User: The target is an NFACT RNA-binding domain-containing protein from a viral metagenome, and the binder is a nanobody, numbered sequentially along its chain.

Target sequence: MTFDYIFIIINIMTNFPTIIIGKNAKDNWRILEEACEDDLWFHVKDESSSYVIIENDYKTAITDEDIEEAAQICKQHSKLRDKKRVHINWLPVKYVKKGKMVGQAIMKKEPNTMRV

Starting nanobody: QVQLVESGGGLVQAGDSLRVSCAGSGFDFAYYSMGWFRQAPGKEREFVASINARGNTGYADSVRGRFTISRDNAESMMYLQMNSLKPEDTAVYYCAASNRYTRLVITPSEADYWGQGTQVTVSS

Predicted complex (target, then binder):
């Protein structure tokens, strides 16, 4: 009988989405490559930054607060961290492709934008 | 160079309290999920407690109510306050870190970085 196994699984479930931060250019590509097509991808407009991914598991709501937090994380991990009104692009991963240089991304659609 | 360094382990009696600490360096501590794991002789490394970058916590059933995880992002420190210690809590306690900002680190494969461990021994 594996009662503890079942209760462990139930007790560890969370009610907030997983947010993942790229550690460097190679890791940015790794997390993009591992992401699912409906996960959300975040990046500072026209500048180097960490990628941030919000996982969309279709069970946990992604709130406006989660989206703003991801945008702030991108800003914080960029050269623009001390600037006001930094533009952050965000899109579902399915519209984001790797570019030629490590850490470069190509957006296949006009992104959603947010100022932070 | 990423480093996680545990401290505060030692020999205590059953029923005592002990606090172990983990100091993180070489990464942006405030943006990482952190966790405590432990490994007793002859056993696999097991989850103890986790705290994500937002401050949400999770605990293994065997320690819930006795252990409290916390973090101090300004000092780049994570803590595990262990109360009502039992002989079965005897283990090497490991600090773990993951760049999964909100995800609670509950399996060893989720950790990007590990410390060297600190020994906690609880005698009856």
């Amino acid at each position: 009988m594996t009662f503890d196994y079942i209760f462990i699984i139930i007790n560890i479930m969370t009610n907030f989405p997983t947010i993942i931060i790229g550690k460097n250019a190679k890791d940015n590509w790794r997390i993009l490559e591992e992401a699912c097509e409906d996960d959300l991808w975040f990046h500072v407009k026209d500048e180097s930054s960490s990628y941030v991914i919000i996982e969309n598991d279709y069970k946990t709501a992604i709130t406006d607060e989660d989206i703003e937090e991801a945008a702030q994380i991108c800003k914080q991990h960029s050269k623009l961290r001390d600037k006001k009104r930094v533009h952050i692009n965000w899109l579902p991963v399915k519209y984001v492709k790797k570019g030629k240089m490590v850490g470069q991304a190509i957006m296949k659609k006009e992104p959603n934008t947010m100022r932070v | 160079q990423v480093q996680l360094v545990e401290s505060g382990g030692g020999l205590v009696q059953a029923g005592d309290s002990l606090r172990v600490s983990c100091a993180g360096s070489g990464f942006d501590f405030a943006y990482y999920s952190m966790g405590w794991f432990r490994q007793a002789p002859g056993k696999e490394r097991e989850f103890v407690a986790s705290i994500n970058a937002r401050g949400n916590t999770g605990y293994a059933d065997s320690v819930r109510g006795r252990f409290t995880i916390s973090r101090d992002n300004a000092e780049s420190m994570m803590y595990l306050q262990m109360n009502s210690l039992k002989p079965e809590d005897t283990a090497v306690y490991y600090c773990a870190a993951s760049n999964r900002y909100t995800r609670l680190v509950i399996t060893p494969s989720e950790a990007d970085y590990w410390g060297q461990g600190t020994q906690v021994t609880v005698s009856s």

Advisor: Every structure and outcome here is a computed prediction, with no experiment to support it.

User: What happens with N99Y and D112Y in CDR3? The binder's Asn99 hydrogen-bonds to the target's Ile21 backbone and Asp27 and rests against Lys23, while the binder's Asp112 forms a salt bridge with that lysine.

Advisor: Predicted binding is weaker, and the variant has no reliable placement on the target. Tyrosine cannot supply aspartate's charge and is much bulkier than asparagine, so either mutation could disturb this polar cluster. The starting design remains the current lead.

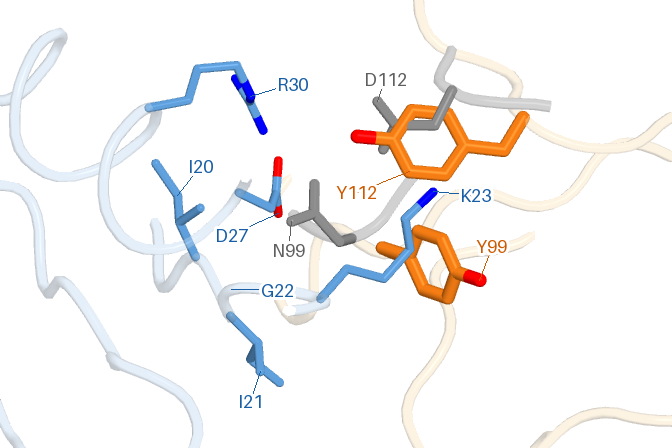
N99Y and D112Y near the target's Ile21, Lys23 and Asp27, with old side chains gray, new ones orange and target residues blue. These views use one predicted model apiece and draw its polar contacts as dashes; the text follows the consensus of the predictions, so the two can differ.

User: How about Y31F with I106L? Tyr31 in CDR1 nestles against the target's Ile21, Ile73, Gln76 and His77, and Ile106 in CDR3 touches the target's Ile12.

Advisor: The predicted effect is negative, and the binding mode becomes uncertain. Both mutations are conservative, one removing a hydroxyl and the other moving a branch point, but their effects cannot be separated.

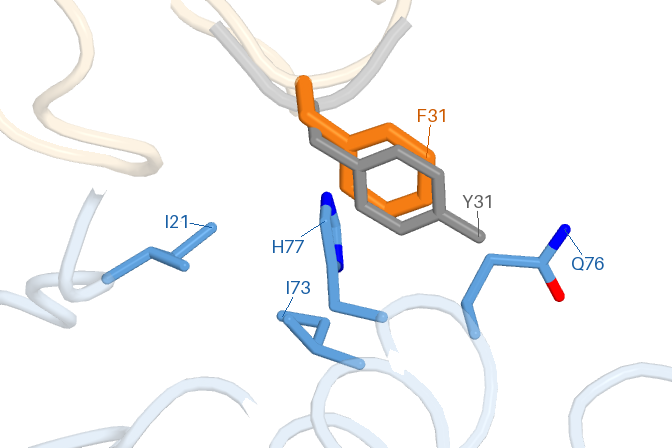
Y31F beside the target's Ile21, Ile73, Gln76 and His77.

User: And Y31L alone, at that same patch?

Advisor: Predicted affinity is much lower, with no dependable pose. Leucine is hydrophobic but shorter and not flat, so it probably cannot cover the surface that tyrosine spans between the target's strand and helix.

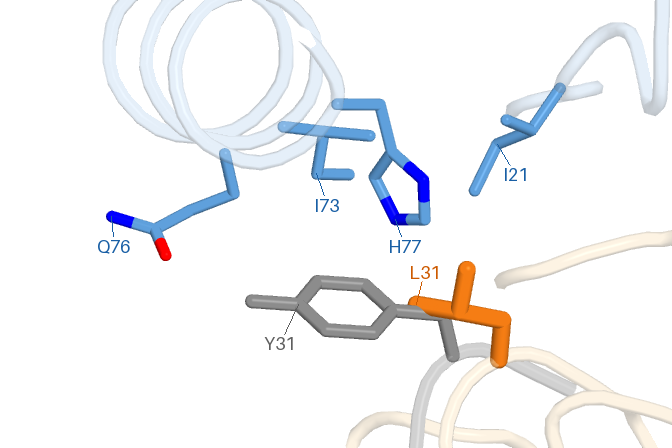
Y31L with the target's Ile21, Ile73, Gln76 and His77.

User: What of D28Q, Y101M and T102L? Asp28 in CDR1 hydrogen-bonds to the target's His77. In CDR3, Tyr101 pairs backbones with target Ile19, lies against Ile19, Ile21, Glu69 and Ile73, and hydrogen-bonds to Glu69. The binder's Thr102 touches target Phe16 and Ile19 and hydrogen-bonds to the backbone of Pro17 and Ile19.

Advisor: The modelled interaction gets far weaker, and no convincing complex emerges. Methionine and leucine lack the hydroxyls that let the old residues combine packing with hydrogen bonding. That is a plausible cause, though no single mutation can be blamed.

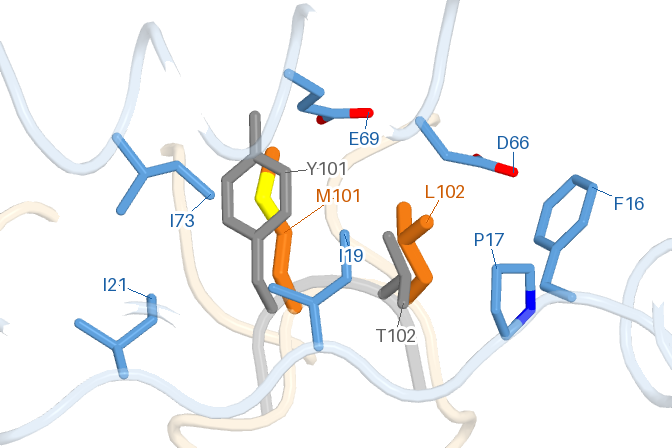
Y101M and T102L among the target's Phe16, Pro17, Ile19, Ile21, Glu69 and Ile73.

User: What does N99G do, given that asparagine's bonds to the target's Ile21 and Asp27?

Advisor: It makes predicted binding much weaker and leaves the pose unresolved. Glycine can still form backbone hydrogen bonds, but it has no side chain to make the others, and it loosens the loop. Asparagine's amide likely helps fasten CDR3 to the target's strand.

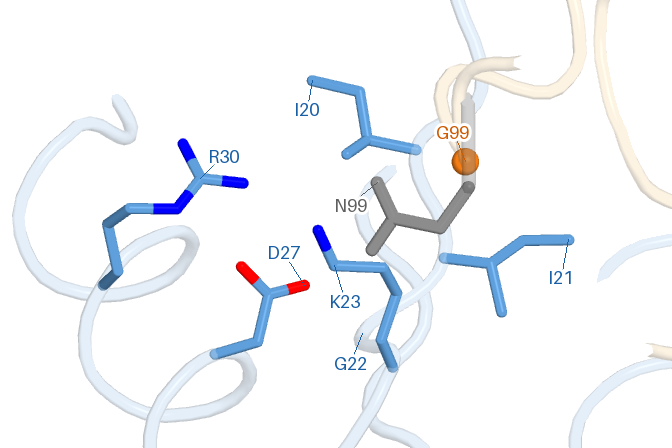
N99G near the target's Ile21, Lys23 and Asp27.

User: Suppose Y31F and N99Y are combined with T102S, at the threonine that meets the target's Phe16, Pro17 and Ile19.

Advisor: The predicted effect is strongly negative, without a trustworthy pose. Serine keeps the hydroxyl but drops a methyl group available for packing. The other two mutations have each appeared in a weaker variant, so serine's share is unknown.

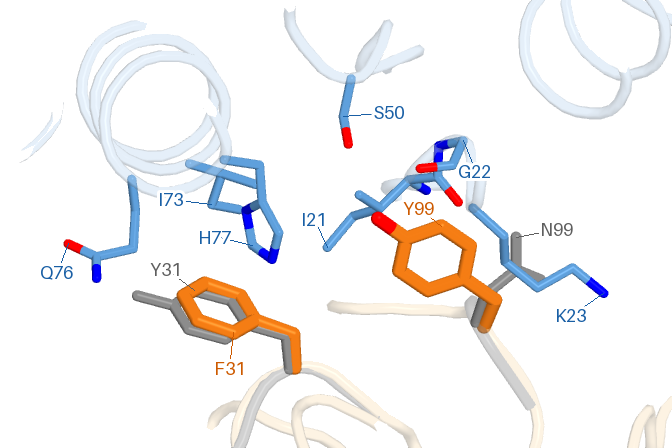
N99Y and Y31F, overlaid on the earlier pose, with the target's Ile21, Lys23, Ile73, Gln76 and His77.

User: What about Y31H, again at the target's Ile21 and Ile73, with L104R? Leu104 in CDR3 only grazes the target's Thr14.

Advisor: Predicted affinity falls sharply, and the nanobody finds no clear position. Histidine's smaller, more polar ring may suit the two isoleucines poorly, although the added arginine could also contribute.

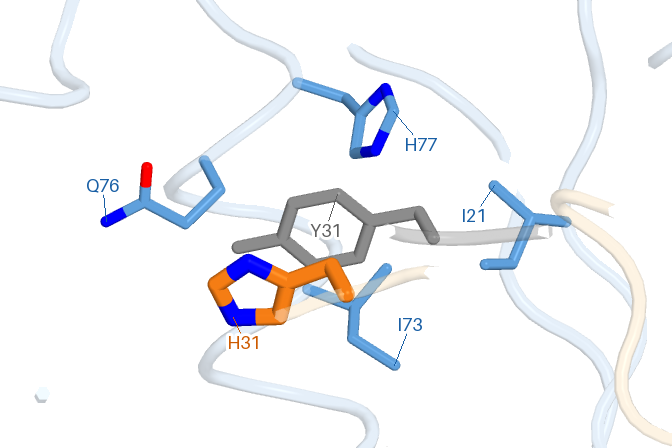
Y31H facing the target's Ile21, Ile73, Gln76 and His77.

User: How do S33A and Y113F fare? Ser33 in CDR1 has no steady contact with the target, and Tyr113 in CDR3 just brushes the target's Lys23.

Advisor: Predicted binding is much stronger, and this variant becomes the current lead. Neither new residue holds a steady contact, but the pose shifts. The binder's Arg100 now lies against target Ile20 and forms a salt bridge with Glu55. The binder's Asp112 adds packing against Lys23, while its framework Asp61 loses a hydrogen bond to target Asn11. The effect seems indirect, perhaps through the way the loops sit, and cannot be assigned to either mutation.

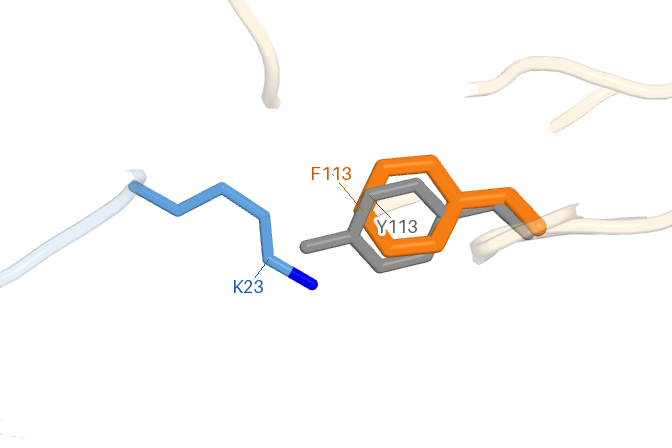
Y113F near the target's Lys23.

User: On that lead, what does V105L do? Val105 in CDR3 touches the target's Phe7 and Ile10 and makes a backbone hydrogen bond to Asn11.

Advisor: The modelled interaction becomes much weaker, with no settled pose. Leucine is just as hydrophobic but longer and differently branched, which suggests that valine's compact shape matters here.

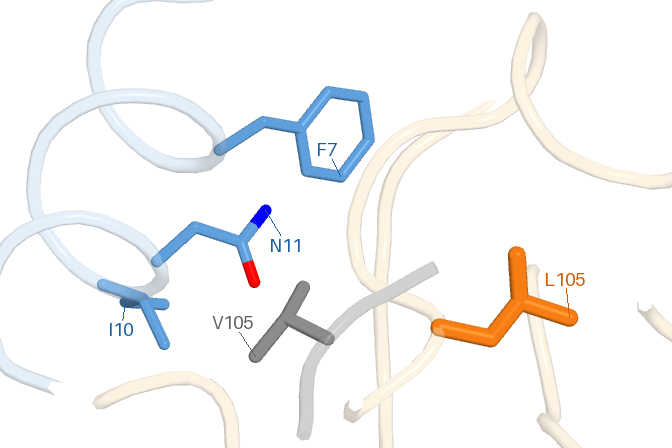
V105L, overlaid on the earlier pose, with the target's Phe7, Ile10 and Asn11.

User: And R54K, L104D and P108T? Arg54 in CDR2 forms salt bridges with the target's Asp66 and Glu69. In CDR3, Leu104 now rests on target Thr14, and Pro108 on target Phe7.

Advisor: Predicted affinity is far lower, and the arrangement of the complex is in doubt. Lysine keeps the charge but is less able than arginine to bridge two carboxylates. Aspartate puts a charge at a packing contact, and threonine removes proline's rigidity. Any of these might be responsible.

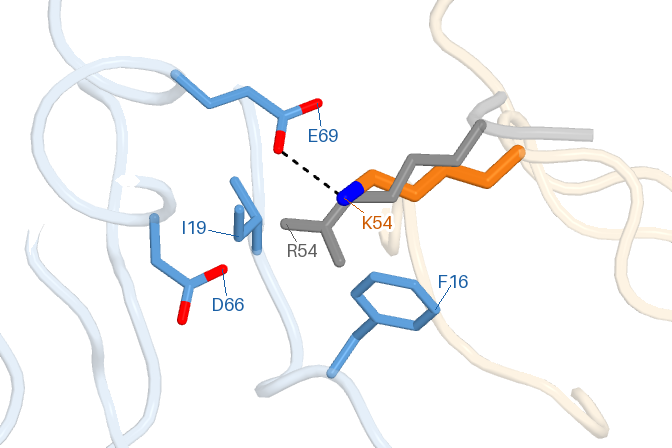
R54K with the target's Phe16, Ile19, Asp66 and Glu69.

User: What follows from N52Y with R103S? Asn52 in CDR2 skims the target's Phe16, while Arg103 in CDR3 touches target Asn11 and hydrogen-bonds to Thr18.

Advisor: The pair has a large negative predicted effect and yields no reliable pose. Serine may be too short to replace arginine's contacts, or tyrosine may crowd Phe16.

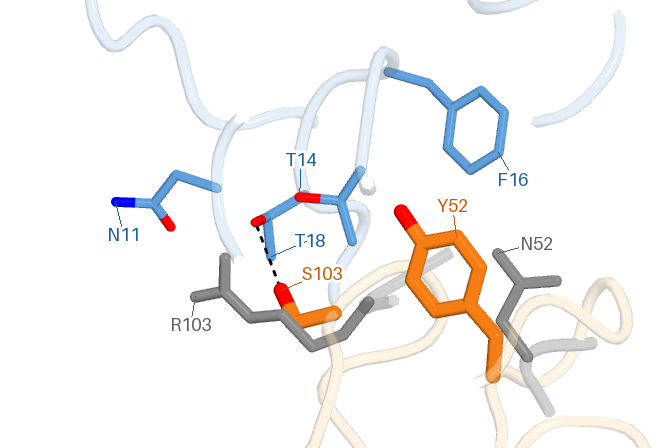
R103S and N52Y near the target's Asn11, Thr14, Phe16 and Thr18.

User: What about R100Y in CDR3? Arg100 has that contact with the target's Ile20 and the salt bridge to Glu55.

Advisor: Predicted affinity is higher, so Tyr100 joins the current lead. The pose shifts and the salt bridge disappears, but the tyrosine still lies against Ile20. A rigid ring probably covers this hydrophobic strand residue better than a flexible, charged chain, enough to outweigh the lost ion pair.

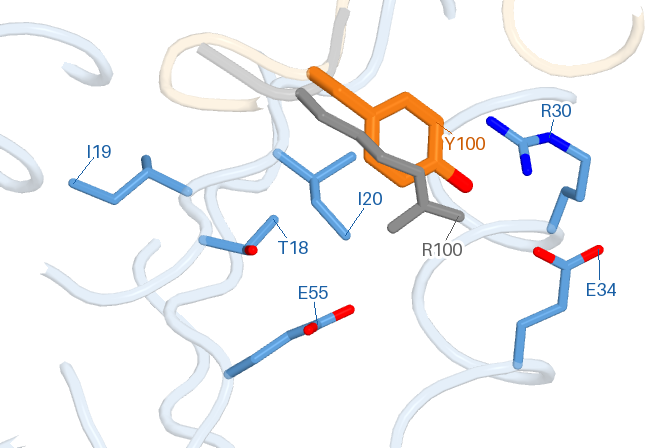
R100Y with the target's Thr18, Ile20, Arg30, Glu34 and Glu55.

User: And Y32F? Tyr32 in CDR1 makes only glancing contact with the target's Lys23.

Advisor: Predicted binding is about the same, and the lead keeps tyrosine. Phe32 sits more fully against Lys23 without a clear benefit, so the hydroxyl appears to matter little.

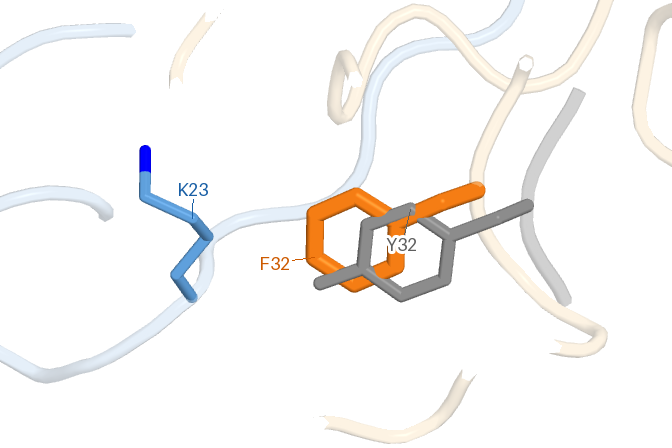
Y32F beside the target's Lys23.

User: What if Y31H is paired with Y100M? Tyr31 still meets the target's Ile21, Ile73, Gln76 and His77, and Tyr100 covers its Ile20.

Advisor: The modelled interaction gets much weaker, and no credible pose remains. Both variants containing His31 do badly, consistent with a preference for tyrosine there, but neither isolates it. Flexible methionine may also cover Ile20 less well.

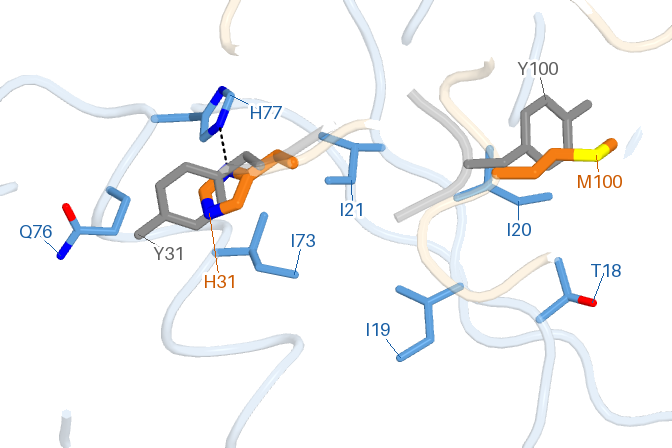
Y31H and Y100M with the target's Ile20, Ile21, Ile73, Gln76 and His77.

User: How about D28E and Y101I? Asp28 now only brushes the target's His77. Tyr101 still pairs with the target's Ile19 backbone, touches Ile19, Ile21, Glu69 and Ile73, and hydrogen-bonds to Glu69.

Advisor: Predicted binding is weaker, so neither mutation is kept. Glu28 grazes His77 as before. Ile101 retains the backbone pairing and the contacts with Ile19 and Ile21, but no longer reaches Glu69 or Ile73 on the helix. The binder's Tyr31 also loses target Ile21, though its Tyr100 gains a hydrogen bond to target Arg30. The lost reach to the helix is the likeliest explanation.

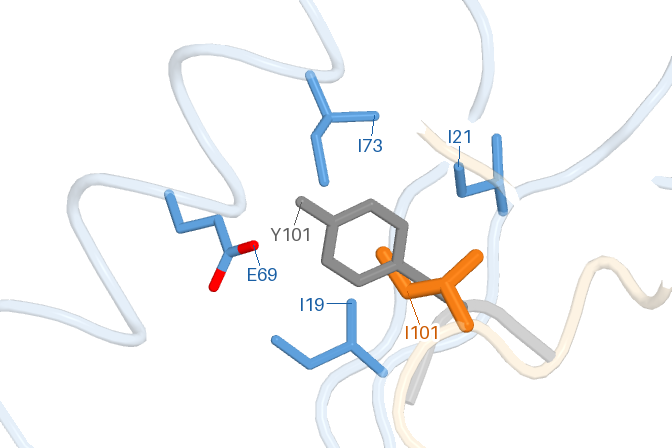
Y101I with the target's Ile19, Ile21, Glu69 and Ile73.

User: What does P108E do? In the current lead, Pro108 has no lasting contact with the target.

Advisor: Predicted affinity is essentially unchanged, and the lead stays as it is. Glu108 makes no steady contact either, which may explain the tolerance. Elsewhere, the binder's Arg103 picks up a hydrogen bond to target Thr18.

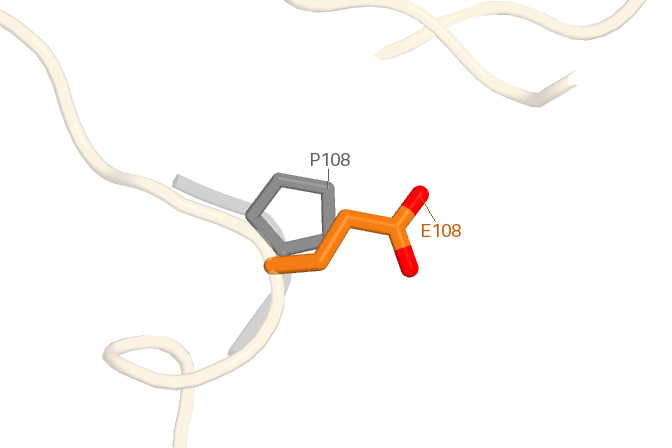
P108E, with no target residue close enough to be drawn.

User: And P108E together with S98T and F113Y? None of these CDR3 residues touches the target steadily.

Advisor: The predicted effect is positive, making this the current lead. Thr98 and Glu108 have no steady contacts, the restored Tyr113 brushes target Lys23, and the binder's Tyr31 loses its contact with target Gln76. These changes do not explain the gain. Since P108E alone is neutral, it presumably comes from the other two mutations or from the combination.

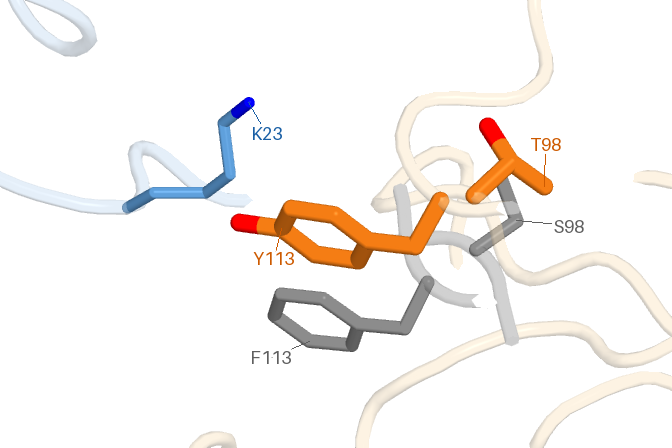
F113Y and S98T near the target's Lys23.

User: Which design is best overall?

Advisor: That one, which differs from the start by S33A, S98T, R100Y and P108E. Its predicted binding is much stronger than the starting design's, and its interface is modelled with confidence.

Final nanobody: QVQLVESGGGLVQAGDSLRVSCAGSGFDFAYYAMGWFRQAPGKEREFVASINARGNTGYADSVRGRFTISRDNAESMMYLQMNSLKPEDTAVYYCAATNYYTRLVITESEADYWGQGTQVTVSS

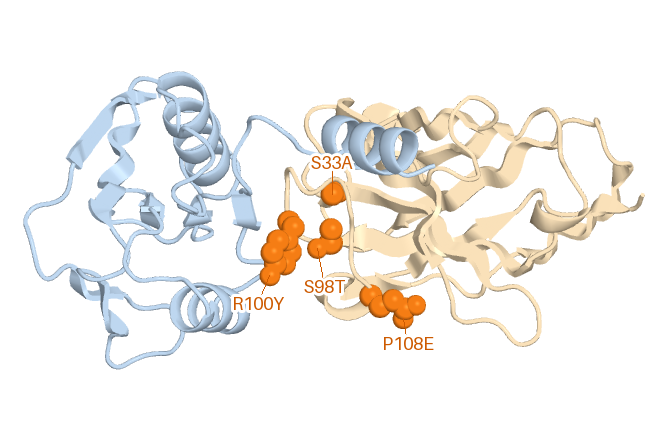
The final complex, with the target pale blue, the binder pale orange and the side chains that differ from the start as orange spheres.

User: What does this target want from a binder?

Advisor: The predictions favor a CDR3 that runs along the target's strand from Ile19 to Ile21, held by backbone hydrogen bonds from the binder's Asn99 and Tyr101. Position 99 suits a small amide that also reaches target Asp27. Position 100 does better with tyrosine than arginine over target Ile20. Tyrosines at 31 and 101 span the gap from that strand to the helix bearing Ile73, with Tyr101 also hydrogen-bonding to Glu69.

Around this core, the favored design keeps Thr102 against the target's Phe16 and nearby backbone, Arg103 at target Thr18, Arg54 opposite target Asp66 and Glu69, and Asp112 opposite target Lys23. These four are changed only in combinations, so their individual importance is less certain.

The predictions argue against leucine at 31, glycine at 99, leucine in place of the compact Val105 and, less directly, shorter non-aromatic side chains at 101. Position 32 tolerates phenylalanine and 108 tolerates glutamate. The most promising room for change lies at position 100 and in loop residues with little target contact, while the core is best left intact.